The binder, a nanobody, covers a surface of an Actinomycetota thioesterase domain-containing protein where the start of a helix lies beside several strands and their connecting loops. Exposed hydrophobic side chains there are bordered by acidic residues and lysines. Nothing was tested at the bench: all structures and effects on binding are model predictions.

Target sequence: MDINRLHAISDPIERARAMNEALPDGLDKLMKIEFLSVDSKYLLAQMPVAGNNQPFGILHGGANAVLAESMASIAALFLVEPGDRAVGIQVAMTHHASAKSGIVKGEAFLIHAGRSIATYDVKIHNEDNVLSSSGQVICFLKRS

Starting nanobody, the first incumbent: EVQLVESGGGLVQAGGSLRLSCVASGIHSWRDADAWYRQPPGNERDWVATIQHHMIYQADSVKGRFTVSRDNAKNTLYLQMNSLEPEDTATYYCWDVYEAIWGQGTLVTVSS

The two are predicted to dock like this:
Amino acid sequence: MDINRLHAISDPIERARAMNEALPDGLDKLMKIEFLSVDSKYLLAQMPVAGNNQPFGILHGGANAVLAESMASIAALFLVEPGDRAVGIQVAMTHHASAKSGIVKGEAFLIHAGRSIATYDVKIHNEDNVLSSSGQVICFLKRS
Amino acid sequence: EVQLVESGGGLVQAGGSLRLSCVASGIHSWRDADAWYRQPPGNERDWVATIQHHMIYQADSVKGRFTVSRDNAKNTLYLQMNSLEPEDTATYYCWDVYEAIWGQGTLVTVSS
């Protein structure tokens, strides 16, 4: 993944397009997570229900947690220099409503960033724009 | 179904100002990332400015001259363009990231 290129893009929408093209094989790609706008203070992403189902067919609650951590850890990359790292160290999610089909939209909001710790609020809405999950992610900032 | 309609384009002398509007119909929220792009004659569509909640991002070529804003009561995204230059001549489009839709465009022509 070309982190230097991603940091050089000032438009959060274009950065999201470049992020999606640069995603390595892994869980985000398997879950078909797509970033729509990427900035350190705010990130918008989406994820299909199909393929991320729990045994009874609705979106797996754990898929919401993966989306939340991915959004926050990606946003946190833009709090640090290229070559530094950001990793999620805690994810806590509450599931309020089901997502039965279509696409969920996730938002990550920066609450606070210190030298080593960044905290994000996350909200996930189902295709009917109902809040289906919300929570918080804490990221550790690995600076050189 | 959401539709975006731009307006406010026209012919203006260099140094002048215009205010573009993008009105959304249907159920829409201007809370996410929303942007203005422009397509100069015979060229690719270029990014102009993005508003993401309260944060504003601008292309270097328009920084200090163009301002993006929203009025949620009127369901409208705005682009205030000041100190216009002939190089600003283009069709201007609004883009809403959440709905993944473009407006139809409004032509701005800046004469020397």

Residues are numbered sequentially along each chain, not by an antibody scheme.

## Mutant 1: T50S, Y57R, Y98S

It would seem that T50S, Y57R and Y98S together leave predicted affinity lower. In the incumbent, CDR2 residues T50 and Y57 both touch target P12 and hydrogen-bond to target D11 and D39, respectively, while CDR3 residue Y98 meets target K105. The mutant cannot be placed reliably, so its contacts are unknown.

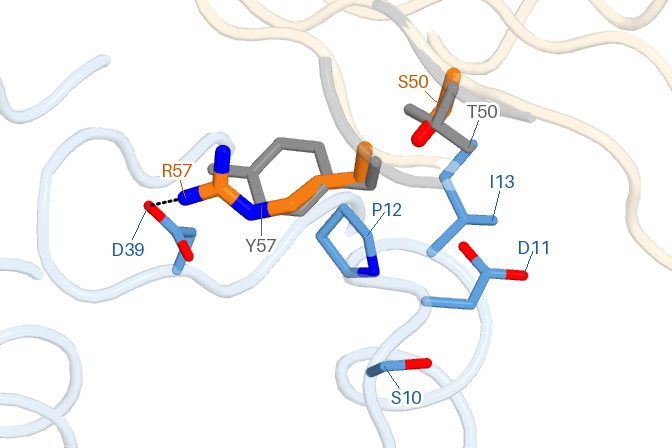
Y57R and T50S near target D11, P12 and D39, with old side chains gray, new ones orange and target residues blue. Here and below, any dashes link polar atoms that lie close in one sampled model; some don't hold up in repeat predictions, and the text doesn't count them.

## Mutant 2: Q52I

For the Q52I mutant, computed affinity holds about steady. Isoleucine at this CDR2 site keeps contact with target Y42 but loses target P12 and the hydrogen bonds to target S37 and the Y42 backbone. Binder A33 and T50 also lose contacts, while binder W30 gains target K105 and N129, perhaps in compensation. The incumbent stays.

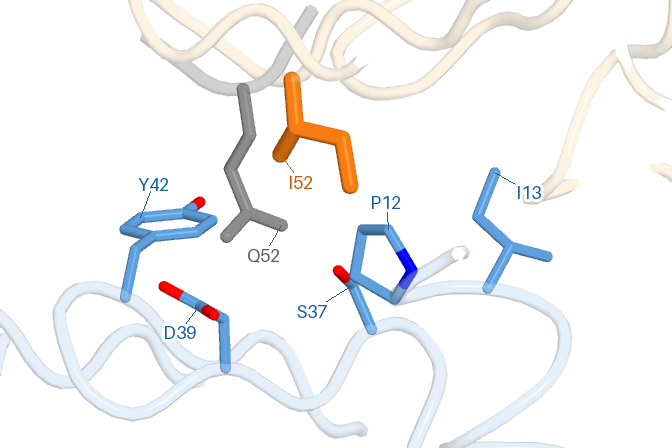
Q52I near target P12, S37 and Y42.

## Mutant 3: T50Y, Y57L, Y98V

With the incumbent as the baseline, T50Y, Y57L and Y98V lower predicted affinity. Tyrosine adds bulk beside target D11, P12 and I13, and leucine cannot hydrogen-bond to target D39. With no dependable model of the complex, no single change can be blamed.

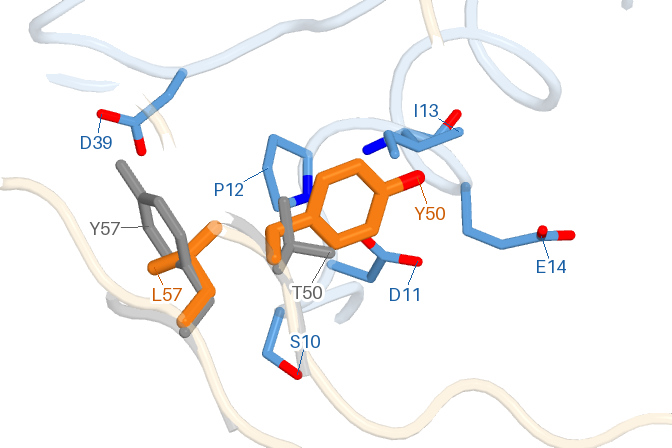
T50Y and Y57L, overlaid on the earlier pose, near target D11, P12 and D39.

## Mutant 4: Q52M, H53F, Y98N

With Q52M, H53F and Y98N, modelled binding suffers. The CDR2 changes remove polar groups around target Y42, where binder H53 also touches target F109, and asparagine replaces the ring beside target K105. The mutant's placement is uncertain, and the cause is unresolved.

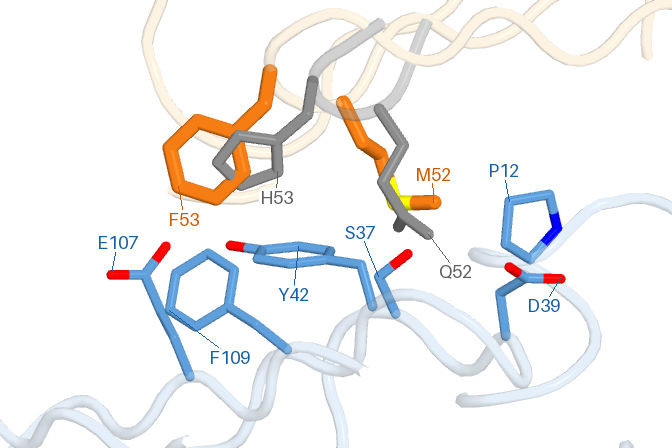
Q52M and H53F near target S37, Y42 and F109.

## Mutant 5: A100K

Introducing A100K greatly increases predicted affinity. The CDR3 alanine makes no lasting contact, whereas lysine reaches target E34 and forms a salt bridge. Binder Y98 also gains contact with target L36. Pairing a long, positive side chain with a carboxylate at the edge of the site probably explains the gain, and this mutant becomes the incumbent.

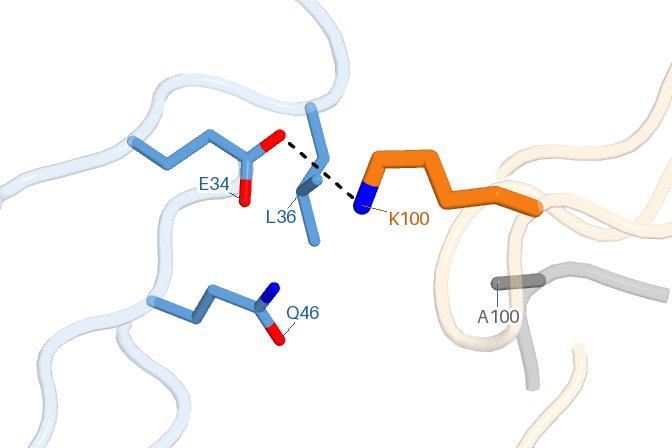
A100K near target E34, L36 and Q46.

## Mutant 6: A35Q, T50D, Y98F

Computationally, the binder carrying A35Q, T50D and Y98F binds far less favorably than the incumbent. Glutamine enlarges a CDR1 residue that grazes target I13, aspartate puts negative charge near target D11, and phenylalanine drops the hydroxyl from a ring touching target L36, L44 and K105. Repulsion is plausible, but there is no trustworthy pose to confirm it.

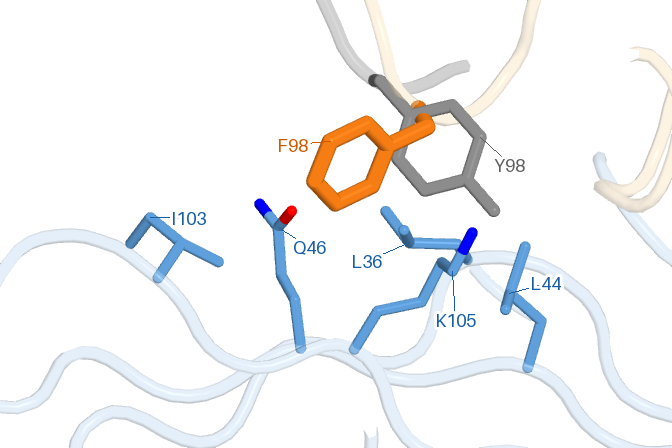
Y98F near target L36, L44 and K105.

## Mutant 7: T50R

It would seem that T50R alone leaves predicted affinity far lower. Arginine could in principle pair with target D11, yet the mutant finds no convincing placement. Threonine fits against target P12 and I13 while hydrogen-bonding to D11, and that space may be too tight for arginine.

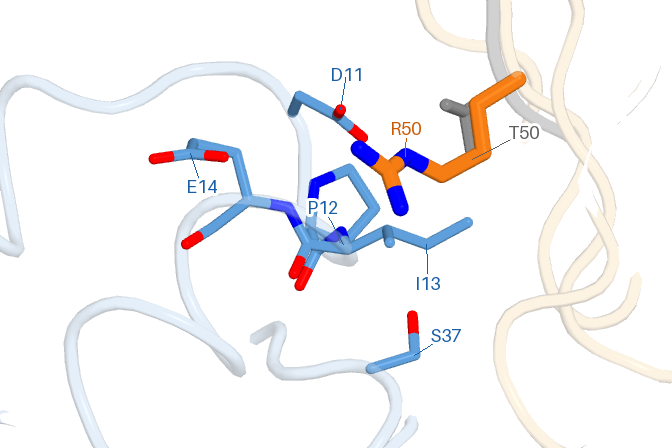
T50R, overlaid on the earlier pose, near target D11, P12 and I13.

## Mutant 8: Q52Y, W95M, V97W

For the mutant with Q52Y, W95M and V97W, computed affinity declines steeply. In the incumbent's CDR3, W95 brushes target I13 and V97 rests against target I13 and L36. Large rings at binder positions 52 and 97 may crowd the interface, though the geometry is too uncertain to tell.

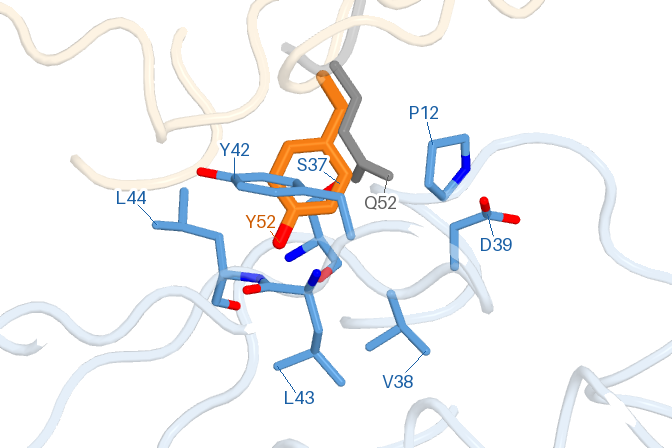
Q52Y, overlaid on the earlier pose, near target P12, S37 and Y42.

## Mutant 9: S29I, D34G, T50R

Against the incumbent, S29I, D34G and T50R sharply lower predicted affinity. In CDR1, S29 has no persistent target contact and D34 only skims target I13. No reliable pose emerges, as with T50R alone, so the arginine could account for the loss.

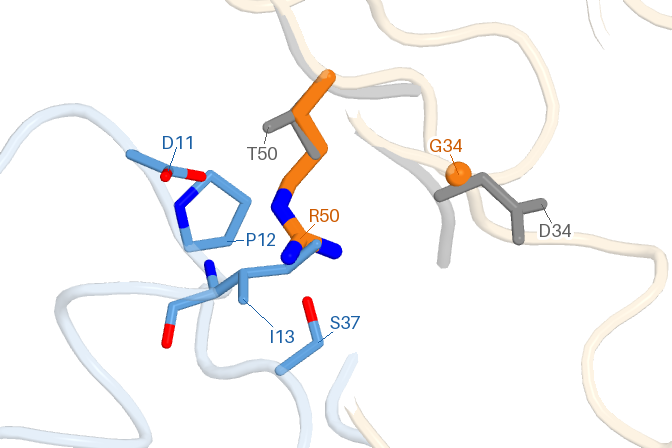
T50R and D34G, overlaid on the earlier pose, near target D11, P12 and I13.

## Mutant 10: M55V

With M55V, modelled binding suffers. The CDR2 methionine lies against target K41 and Y42, whereas valine holds neither steadily. In this setting, the shorter side chain appears to fall short of them.

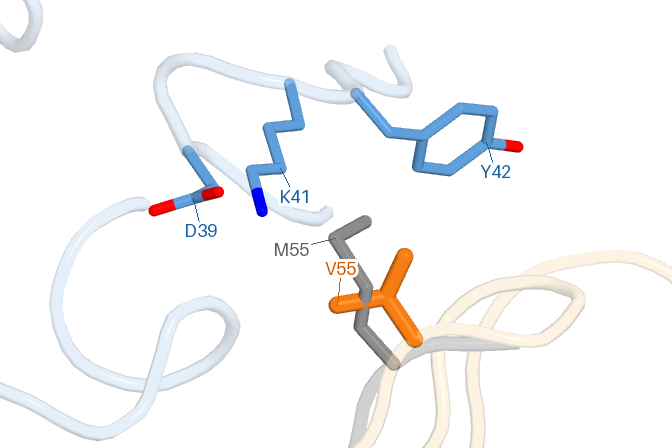
M55V near target D39, K41 and Y42.

## Mutant 11: H53S

Introducing H53S decreases predicted affinity. Histidine touches both target Y42 and F109, but serine keeps only Y42. A ring probably spans this aromatic pair better than a small polar side chain.

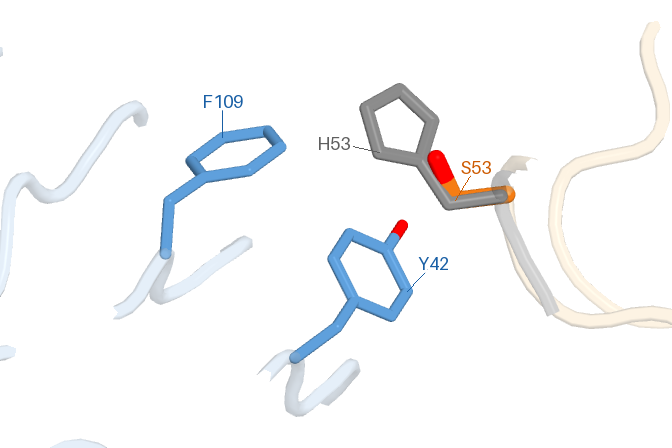
H53S near target Y42 and F109.

## Mutant 12: Y98T

Computationally, the binder carrying Y98T binds less favorably than the incumbent. Tyrosine covers target L36, L44 and K105, which threonine only grazes, suggesting that the patch needs a broader side chain. Binder Q52 also loses its hydrogen bond to the target Y42 backbone.

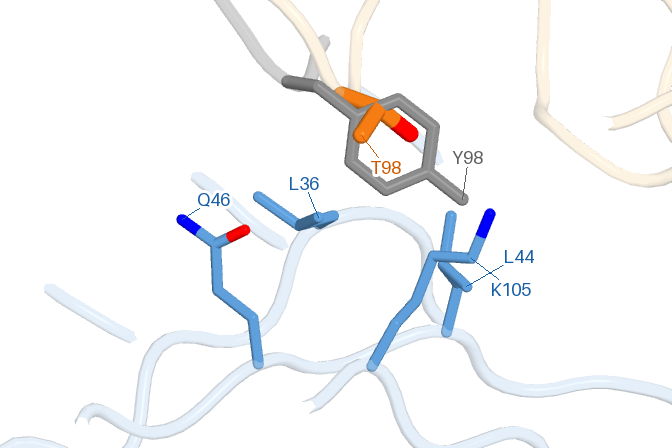
Y98T near target L36, L44 and K105.

## Mutant 13: A33Q, V97L, Y98Q

It would seem that A33Q, V97L and Y98Q leave predicted affinity far lower. CDR1 residue A33 and CDR3 residue V97 both grow beside target I13, while the ring over target L36, L44 and K105 is lost. Either crowding or lost coverage could contribute, but the mutant's position is poorly defined.

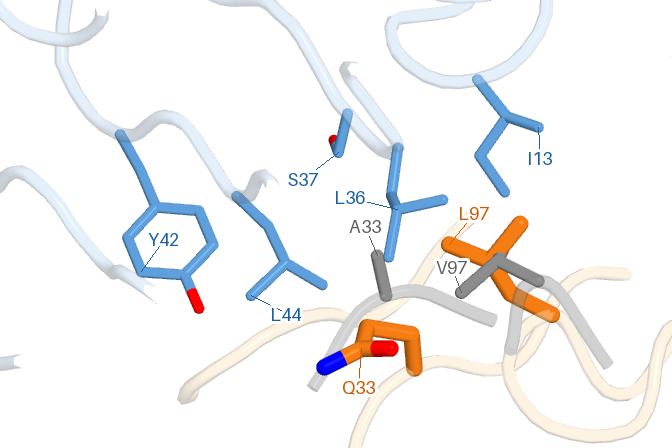
V97L and A33Q near target I13, L36 and L44.

## Mutant 14: H54E

For the H54E mutant, computed affinity improves. Neither histidine nor glutamate at this CDR2 position makes steady target contact, and binder Q52 loses its hydrogen bond to the target Y42 backbone. The contacts do not explain the gain. This mutant, which retains A100K, becomes the incumbent.

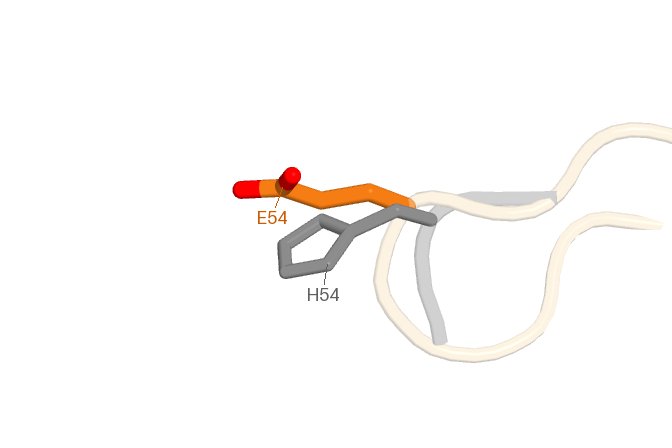
H54E, with no target residue close enough to be drawn.

## Mutant 15: M55V

With the new incumbent as the baseline, M55V lowers predicted affinity. Valine again gives up methionine's contacts with target K41 and Y42, so H54E does not appear to make up for its shorter reach.

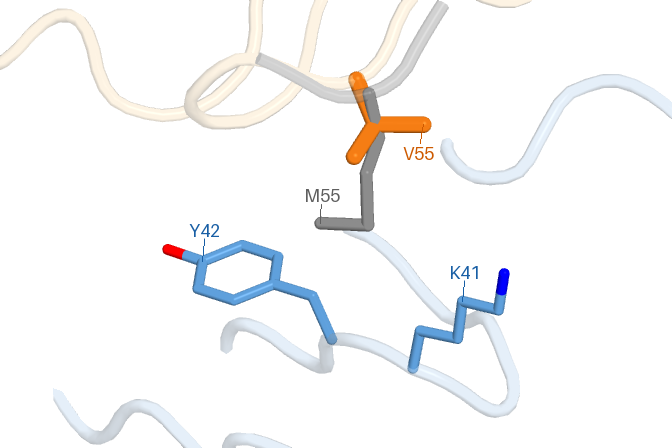
M55V near target K41 and Y42.

## Mutant 16: Y98I

With Y98I, modelled binding suffers. In this incumbent, tyrosine's firm contact is with target L36. Isoleucine trades it for target L44 and K105, and binder W95 gains target I13. The contacts alone do not account for the decline, though a branched side chain may fit less well than a flat ring.

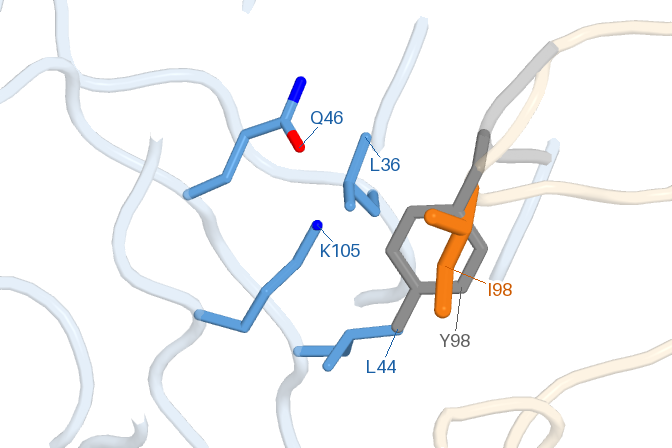
Y98I near target L36, L44 and K105.

## Mutant 17: Y98L

Introducing Y98L decreases predicted affinity. Leucine leaves target L36 and leans on target K105 instead. Together with the threonine and isoleucine mutants, this suggests that hydrophobic character alone cannot replace tyrosine's size and shape.

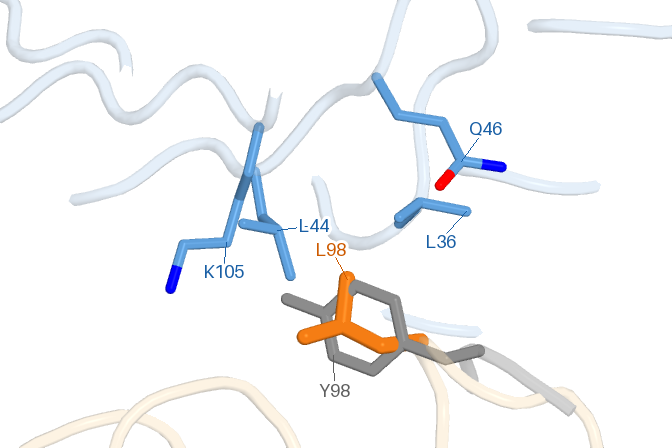
Y98L near target L36, L44 and K105.

## Mutant 18: A33P, M55V, Y57L

Computationally, the binder carrying A33P, M55V and Y57L binds more favorably than the incumbent, and replaces it. Proline loses alanine's contact with target I13. Valine now does touch target K41 and Y42, while leucine keeps target P12 and D39 without tyrosine's hydrogen bond.

Binder framework residues Y37 and W47 gain close contact with target D11 and P12, respectively. Binder D32 loses its contact with target L44 and its salt bridge to target K105, but also escapes the like charge of target E107. The binder may have settled differently, bringing valine within reach, although no individual change can be credited.

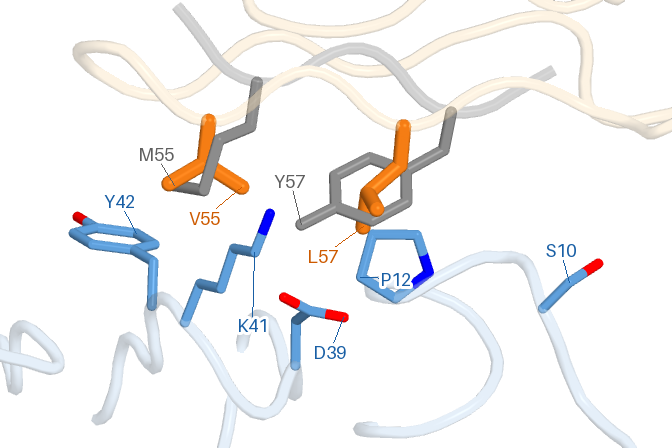
Y57L and M55V near target P12, D39, K41 and Y42.

## The final design

Mutant 18 is the best design overall, carrying A33P, H54E, M55V, Y57L and A100K. Its interface is modelled with confidence, and its predicted binding is far better than that of the starting nanobody.

Final sequence: EVQLVESGGGLVQAGGSLRLSCVASGIHSWRDPDAWYRQPPGNERDWVATIQHEVILQADSVKGRFTVSRDNAKNTLYLQMNSLEPEDTATYYCWDVYEKIWGQGTLVTVSS

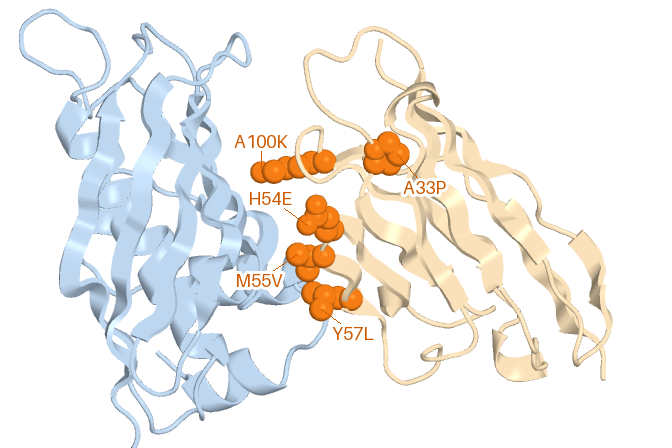
The final complex, with the target pale blue, the binder pale orange and side chains that differ from the start as orange spheres.

## What the target favors

The predictions favor a binder that surrounds the start of the target helix. Binder Y37 hydrogen-bonds to target D11, and W47 covers target S10, D11 and P12. Compact T50 and hydrophobic L57 also meet target P12, while W95 and V97 cover target I13.

Around target Y42, the predictions favor a ring at binder position 53, where histidine also reaches target F109 and finally hydrogen-bonds to target E107. Binder Q52 hydrogen-bonds to target S37, though isoleucine does about as well. Binder position 55 needs a hydrophobic side chain that reaches target K41 and Y42: methionine, or valine when accompanied by A33P and Y57L.

On the strands, the clearest predicted gain comes from a lysine at binder position 100 pairing with target E34. Tyrosine is preferred at binder position 98, beside target K105, which binder W30 also touches. Glutamate at binder position 54 is favored for reasons that remain unclear.

The predictions argue against arginine at binder position 50, serine at 53, M55V on its own, and threonine, isoleucine or leucine at 98.